# Mutating a minibinder against a Wohlfahrtiimonas HPt domain

The target is an HPt domain-containing protein from Wohlfahrtiimonas.

Target sequence: MSSKIPTELLEKYRQSFSEKAEQLTSLLETLSHQAANEGEQRGESIKELHHFVYQLSSSATTYECKALADKTREFLKVVEQGDLNVQATLTCGQALVHLLQHP

Starting binder: MTKEEFLELLKELAELAKEKGSEEIKKYYKIFKTAFDKNKDDPDALAENLDALKAIVKEFKKQ

Every structure and binding outcome here comes from a computed prediction, and none is measured.

## Trial 1: Positions 31 and 38

The binder's isoleucine 31 changes to valine and lysine 38 to serine, both in helix 2. The predicted bond with the target is stronger than in the starting design.

Lys38 lies against the target's Tyr54 and Ser58, whereas the small serine stays against Tyr54 and hydrogen-bonds to it. Position 31 only grazes the target's Thr61 and Thr62 either way, and the binder's Asp51 loses its salt bridge to target Lys12. The new hydrogen bond may explain the gain, though neither mutation is tested alone. This variant becomes the current lead.

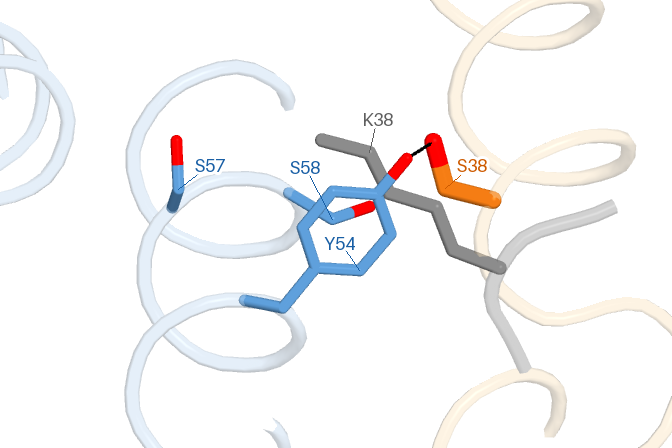
Lysine 38 to serine beside target Tyr54, Ser57 and Ser58, with the old side chain gray, the new one orange and target residues blue. Dashes in these pictures mark polar contacts in a single prediction; the text goes by what most predictions agree on, which may be fewer bonds.

## Trial 2: Positions 38 and 48

Serine 38 changes to glutamate and, in helix 3, glutamate 48 to tyrosine. As a result, much predicted affinity is lost.

Glu38 hydrogen-bonds to the target's Ser58 instead of Tyr54. Tyr48 still touches the target's Tyr13, but the salt bridge to target Lys20 becomes a hydrogen bond. Losing that charge pair may contribute, as may the change at 38. The lead stands.

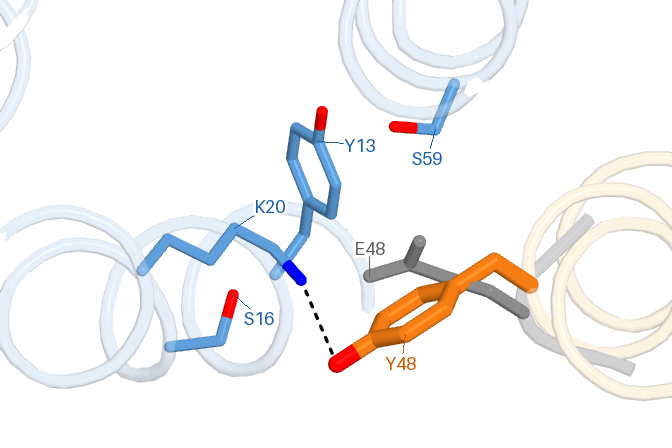
Glutamate 48 to tyrosine, with target Tyr13, Ser16, Lys20 and Ser59.

## Trial 3: Position 55

Alanine 55, in helix 3, changes to lysine. In the prediction, this variant looks like a far worse binder than the current lead.

Ala55 rests against the target's Pro6, while the lysine variant cannot be placed reliably on the target. A long, charged side chain probably does not fit where a methyl group does. Alanine stays.

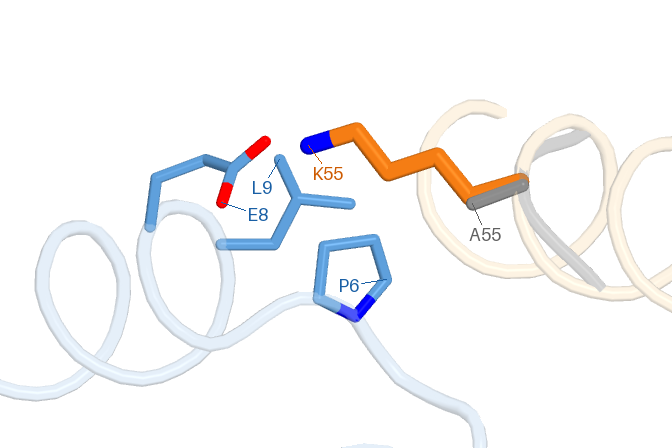
Alanine 55 to lysine, laid onto the earlier design's pose, near target Pro6, Glu8 and Leu9.

## Trial 4: Positions 45, 51 and 63

Alanine 45 changes to serine, aspartate 51 to tryptophan and glutamine 63 to tryptophan. The modelled binding is looser than the current lead's.

Ser45 keeps alanine's contact with the target's Gln55. Asp51, in helix 3, sits against the target's Leu9, which the bulky tryptophan only brushes. The binder's terminal Trp63 gains contact with target Lys4, but the combination still falls short and is dropped.

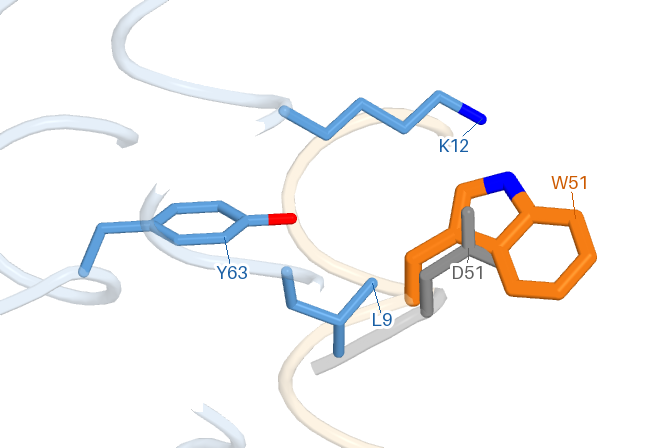
Aspartate 51 to tryptophan, with target Leu9, Lys12 and Tyr63.

## Trial 5: Position 42

Aspartate 42, in the loop between helices 2 and 3, changes to glycine. The computed bond with the target is weaker than in the current lead.

Asp42 hydrogen-bonds to the target's His51 and Gln55, whereas glycine makes no lasting contact. The loop seems to need a polar side chain here, and glycine may also make it more flexible. The lead keeps aspartate.

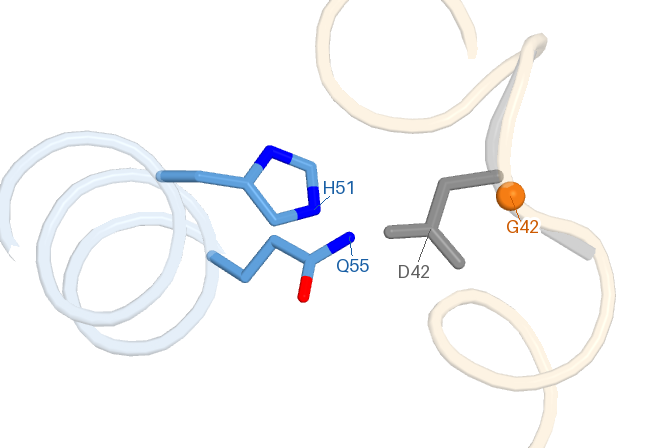
Aspartate 42 to glycine, with target His51 and Gln55.

## Trial 6: Positions 48 and 56

Glutamate 48 changes to aspartate and isoleucine 56 to leucine, both in helix 3. Predicted affinity drops sharply as a result.

The variant has no trustworthy binding arrangement. Aspartate may be too short to reach the target's Lys20, and leucine branches differently from the isoleucine that fits against target Lys4 and Ile5. Either conservative change could be responsible, and neither is kept.

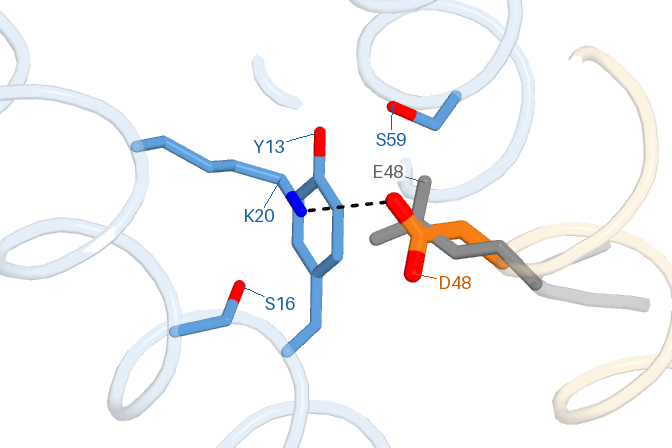
Glutamate 48 to aspartate, with target Tyr13, Ser16, Lys20 and Ser59.

## Trial 7: Position 55

Alanine 55 changes to methionine. The variant is predicted to be a much poorer binder than the current lead.

Methionine keeps the contact with the target's Pro6 and adds Leu9, so more contact need not mean a better fit. Since uncharged methionine and charged lysine both fare badly, size is the likely problem. Alanine remains.

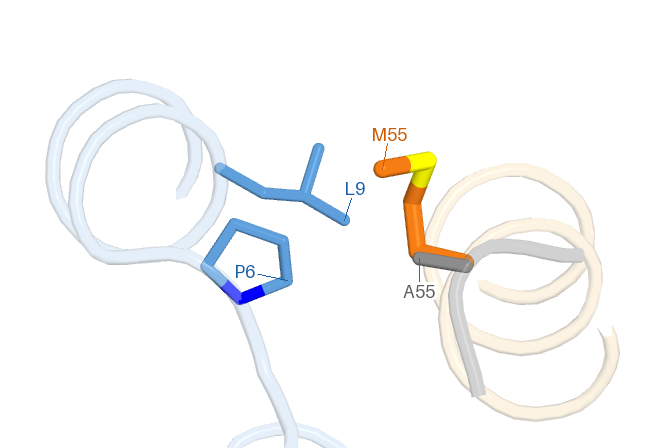
Alanine 55 to methionine, with target Pro6 and Leu9.

## Trial 8: Positions 27, 45 and 51

Lysine 27 changes to tyrosine, alanine 45 to leucine and aspartate 51 to isoleucine. The prediction flags this set as far looser than the current lead.

Tyr27, in helix 2, newly reaches the target's Met1. Leu45 and Ile51 meet the same target residues as their predecessors, Gln55 and Leu9 respectively. These contacts do not explain the decline, and the set is discarded.

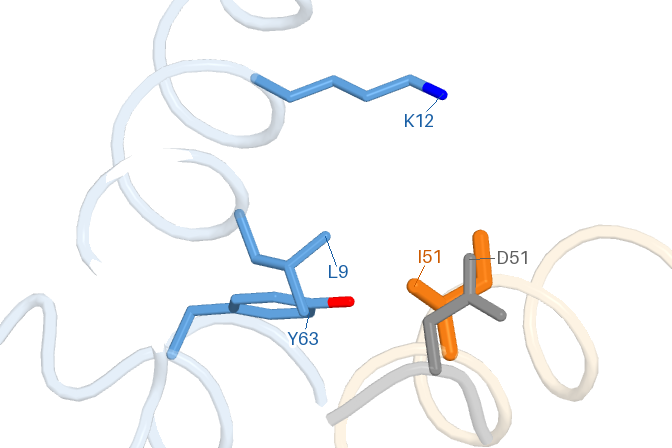
Aspartate 51 to isoleucine, with target Leu9, Lys12 and Tyr63.

## Trial 9: Positions 31, 39 and 42

Valine 31 returns to isoleucine, asparagine 39 changes to valine and aspartate 42 to asparagine. The predicted bond with the target is far stronger than in the current lead.

Ile31 now sits firmly against the target's Thr61 and Thr62. Val39, in helix 2, trades a hydrogen bond to target Ser58 for contact with target Gln55. Asn42 lets go of the target's His51 but hydrogen-bonds to Gln55 and lies against it. The binder's Ser38 also gains hydrogen bonds to target Ser58 and, through a backbone group, Gln55.

Helix 2 and its loop appear to settle more snugly around the target's Gln55, although no single mutation can be credited. All three enter the new lead.

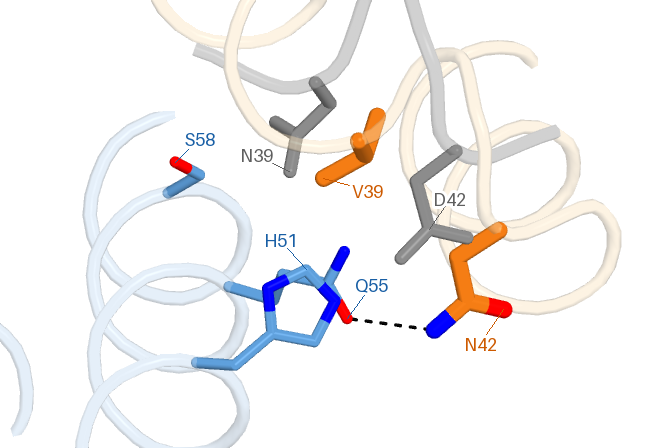
Aspartate 42 to asparagine and asparagine 39 to valine, with target His51, Gln55 and Ser58.

## Trial 10: Position 48

Glutamate 48 changes to leucine. With this mutation, computed affinity is lost.

Leucine retains contact with the target's Tyr13 and Tyr63, including the backbone hydrogen bond to the latter, but cannot form the salt bridge to Lys20. The binder's Ser38 also rearranges its hydrogen bonds. The missing charge pair is a likely cause, and glutamate stays.

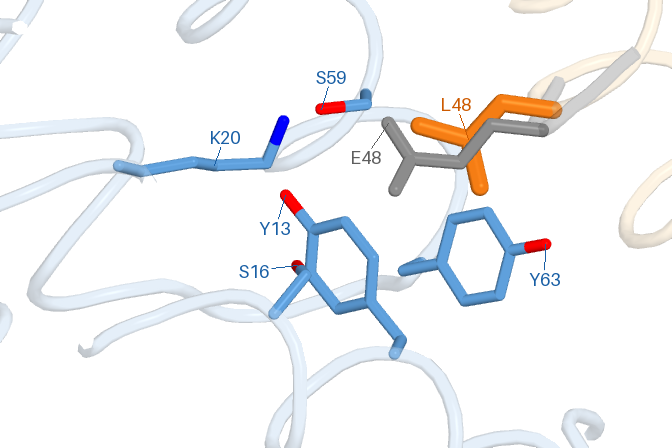
Glutamate 48 to leucine, with target Tyr13, Ser16, Lys20, Ser59 and Tyr63.

## Trial 11: Positions 51 and 63

Aspartate 51 and glutamine 63 both change to tyrosine. In the model, the variant looks like a worse binder than the current lead.

Tyr51 touches the target's Leu9 just as aspartate does, and the binder's last residue loses its faint contact with target Lys4. The rings find no new partners, though that hardly explains the decline. Neither is retained.

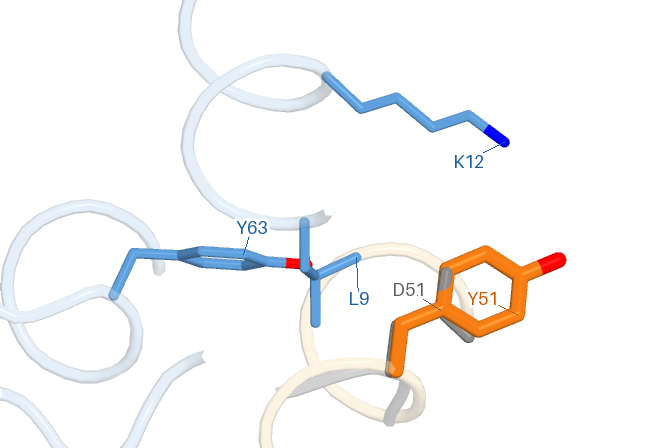
Aspartate 51 to tyrosine, with target Leu9, Lys12 and Tyr63.

## Trial 12: Position 52

Alanine 52, in helix 3, changes to threonine. Binding is expected to be far looser than with the current lead.

Ala52 nestles against the target's Thr62 and Tyr63. Threonine meets target Ile5 and Tyr63 instead, and the binder's Ile31 loses contact with target Thr61. Even a little extra bulk seems to shift the interface, so alanine stays.

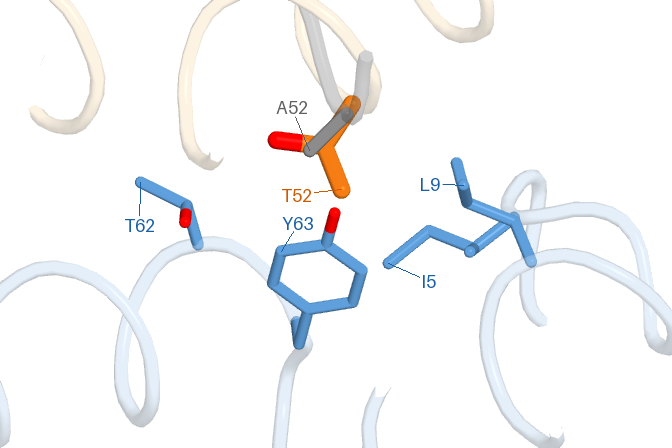
Alanine 52 to threonine, with target Ile5, Leu9, Thr62 and Tyr63.

## Trial 13: Positions 48 and 52

Glutamate 48 changes to tyrosine and alanine 52 to leucine. The modelled bond with the target is far weaker than in the current lead.

No dependable complex emerges. Tyrosine removes the charge facing the target's Lys20, while leucine probably crowds target Thr62 and Tyr63. Their effects cannot be separated, and both are dropped.

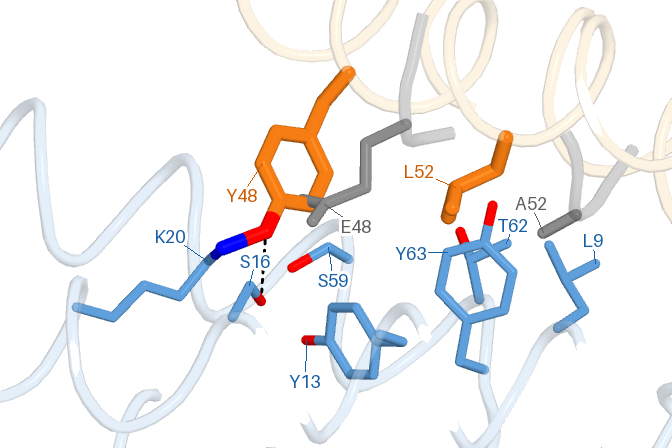
Glutamate 48 to tyrosine and alanine 52 to leucine, with target Leu9, Tyr13, Lys20, Thr62 and Tyr63.

## Trial 14: Position 2

Threonine 2, in helix 1, changes to leucine. As a result, predicted affinity is gained.

Neither residue has a persistent contact with the target, so the interface offers no explanation. An effect on the binder's own fold is possible but unproven. Leu2 joins the current lead.

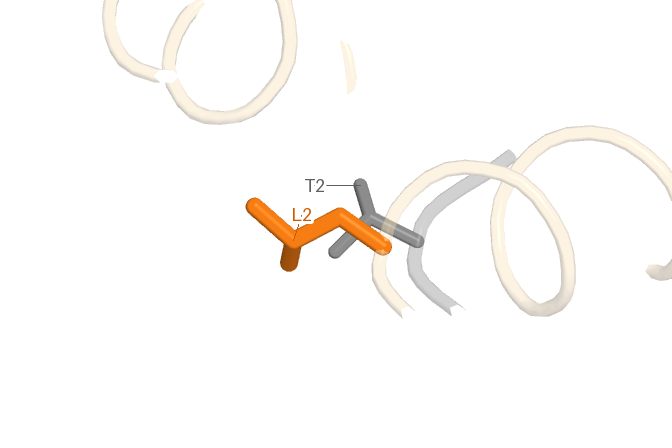
Threonine 2 to leucine, with no target residue close enough to draw.

## Trial 15: Positions 45 and 48

Alanine 45 changes to glutamate and glutamate 48 to leucine. The variant is predicted to be neither a better nor a worse binder than the current lead.

Leu48 again gives up the salt bridge to the target's Lys20. Glu45, one helical turn away, now forms it and also hydrogen-bonds to target Ser59, where alanine only skims target Gln55. Since leucine alone lowers predicted affinity, the relocated charge probably compensates. The lead is unchanged.

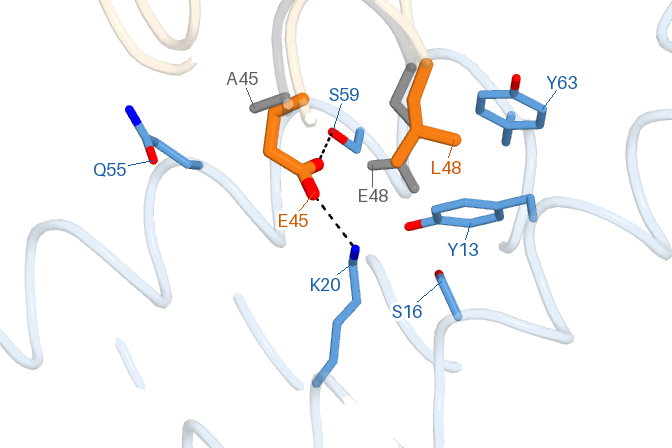
Glutamate 48 to leucine and alanine 45 to glutamate, with target Tyr13, Lys20, Gln55, Ser59 and Tyr63.

## Trial 16: Positions 51 and 59

Aspartate 51 changes to glutamate and glutamate 59 to serine, both in helix 3. Predicted binding is about indistinguishable from the current lead's.

Glu51 preserves the negative charge and the contact with the target's Leu9. The binder's Ser59 still touches target Lys4, suggesting that this contact needs no charge. The lead stands.

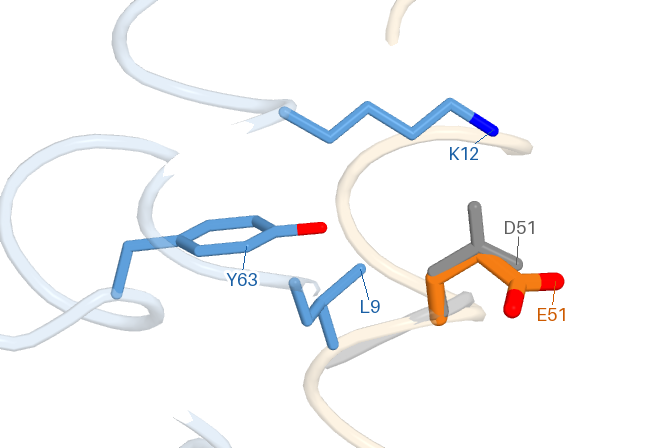
Aspartate 51 to glutamate, with target Leu9, Lys12 and Tyr63.

## Trial 17: Positions 24, 51 and 60

Glutamate 24 changes to leucine, aspartate 51 to asparagine and phenylalanine 60 to methionine. The expected bond with the target is weaker than in the current lead.

Asn51 still meets the target's Leu9, but target Lys4 loses both its salt bridge with Glu24 in helix 2 and its contact with Phe60 in helix 3. Uncovering that lysine plausibly contributes. None of these mutations is kept.

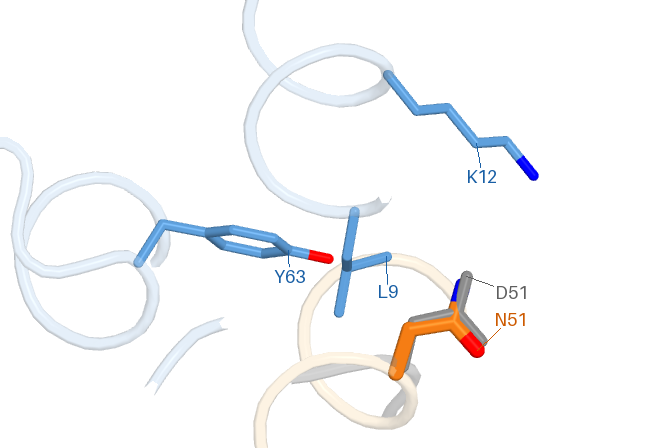
Aspartate 51 to asparagine, with target Leu9, Lys12 and Tyr63.

## Trial 18: Positions 32 and 45

Phenylalanine 32, in helix 2, changes to leucine and alanine 45 to glutamate. Predicted affinity is essentially neither gained nor lost.

Leucine preserves the contact with the target's Thr62, and Glu45 forms a salt bridge with target Lys20. The binder's Glu48 already pairs with that lysine, so a second acid may add little, or the two mutations may offset each other. The lead is retained.

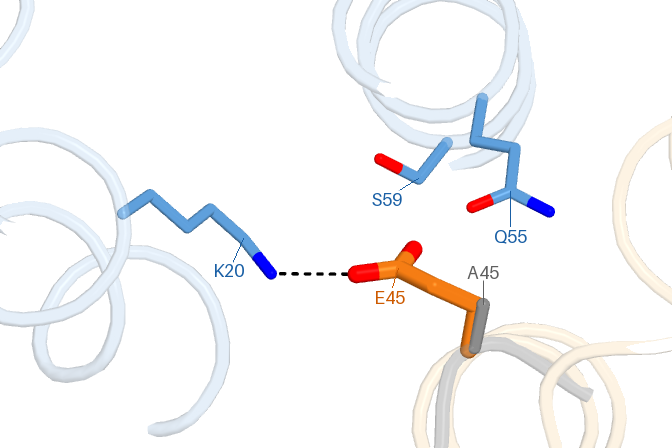
Alanine 45 to glutamate, with target Lys20, Gln55 and Ser59.

## The final design

The best design is the lead from trial 14, predicted to bind far better than the start. It carries threonine 2 to leucine, lysine 38 to serine, asparagine 39 to valine and aspartate 42 to asparagine.

Final binder: MLKEEFLELLKELAELAKEKGSEEIKKYYKIFKTAFDSVKDNPDALAENLDALKAIVKEFKKQ

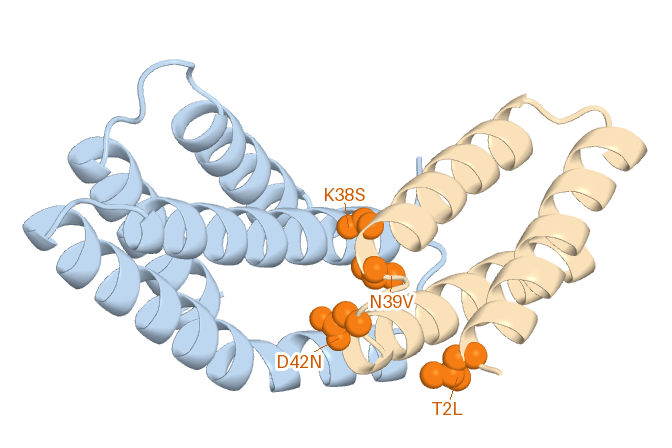
The final complex, with the target pale blue, the binder pale orange and side chains that differ from the start as orange spheres.

## What this target wants from a binder

The predictions favor alanine at binder positions 52 and 55, facing the target's Thr62, Tyr63 and Pro6. Every variant with something larger at either position scores far lower in predicted binding. They also favor a glutamate reaching target Lys20, from position 48 or alternatively 45.

Around the target's Tyr54, Gln55 and Ser58, the preferred combination is small, polar Ser38, hydrophobic Val39 and hydrogen-bonding Asn42. Hydrophobic residues at binder positions 31 and 32 cover target Thr61 and Thr62, while the binder's Glu24, Tyr28, Ile56 and Phe60 surround target Lys4.

The predictions argue against glycine at binder position 42 and against leaving target Lys20 without an acidic partner. Every variant lacking an acid at binder position 51 also declines, though always alongside other mutations, so aspartate or glutamate is the cautious choice there.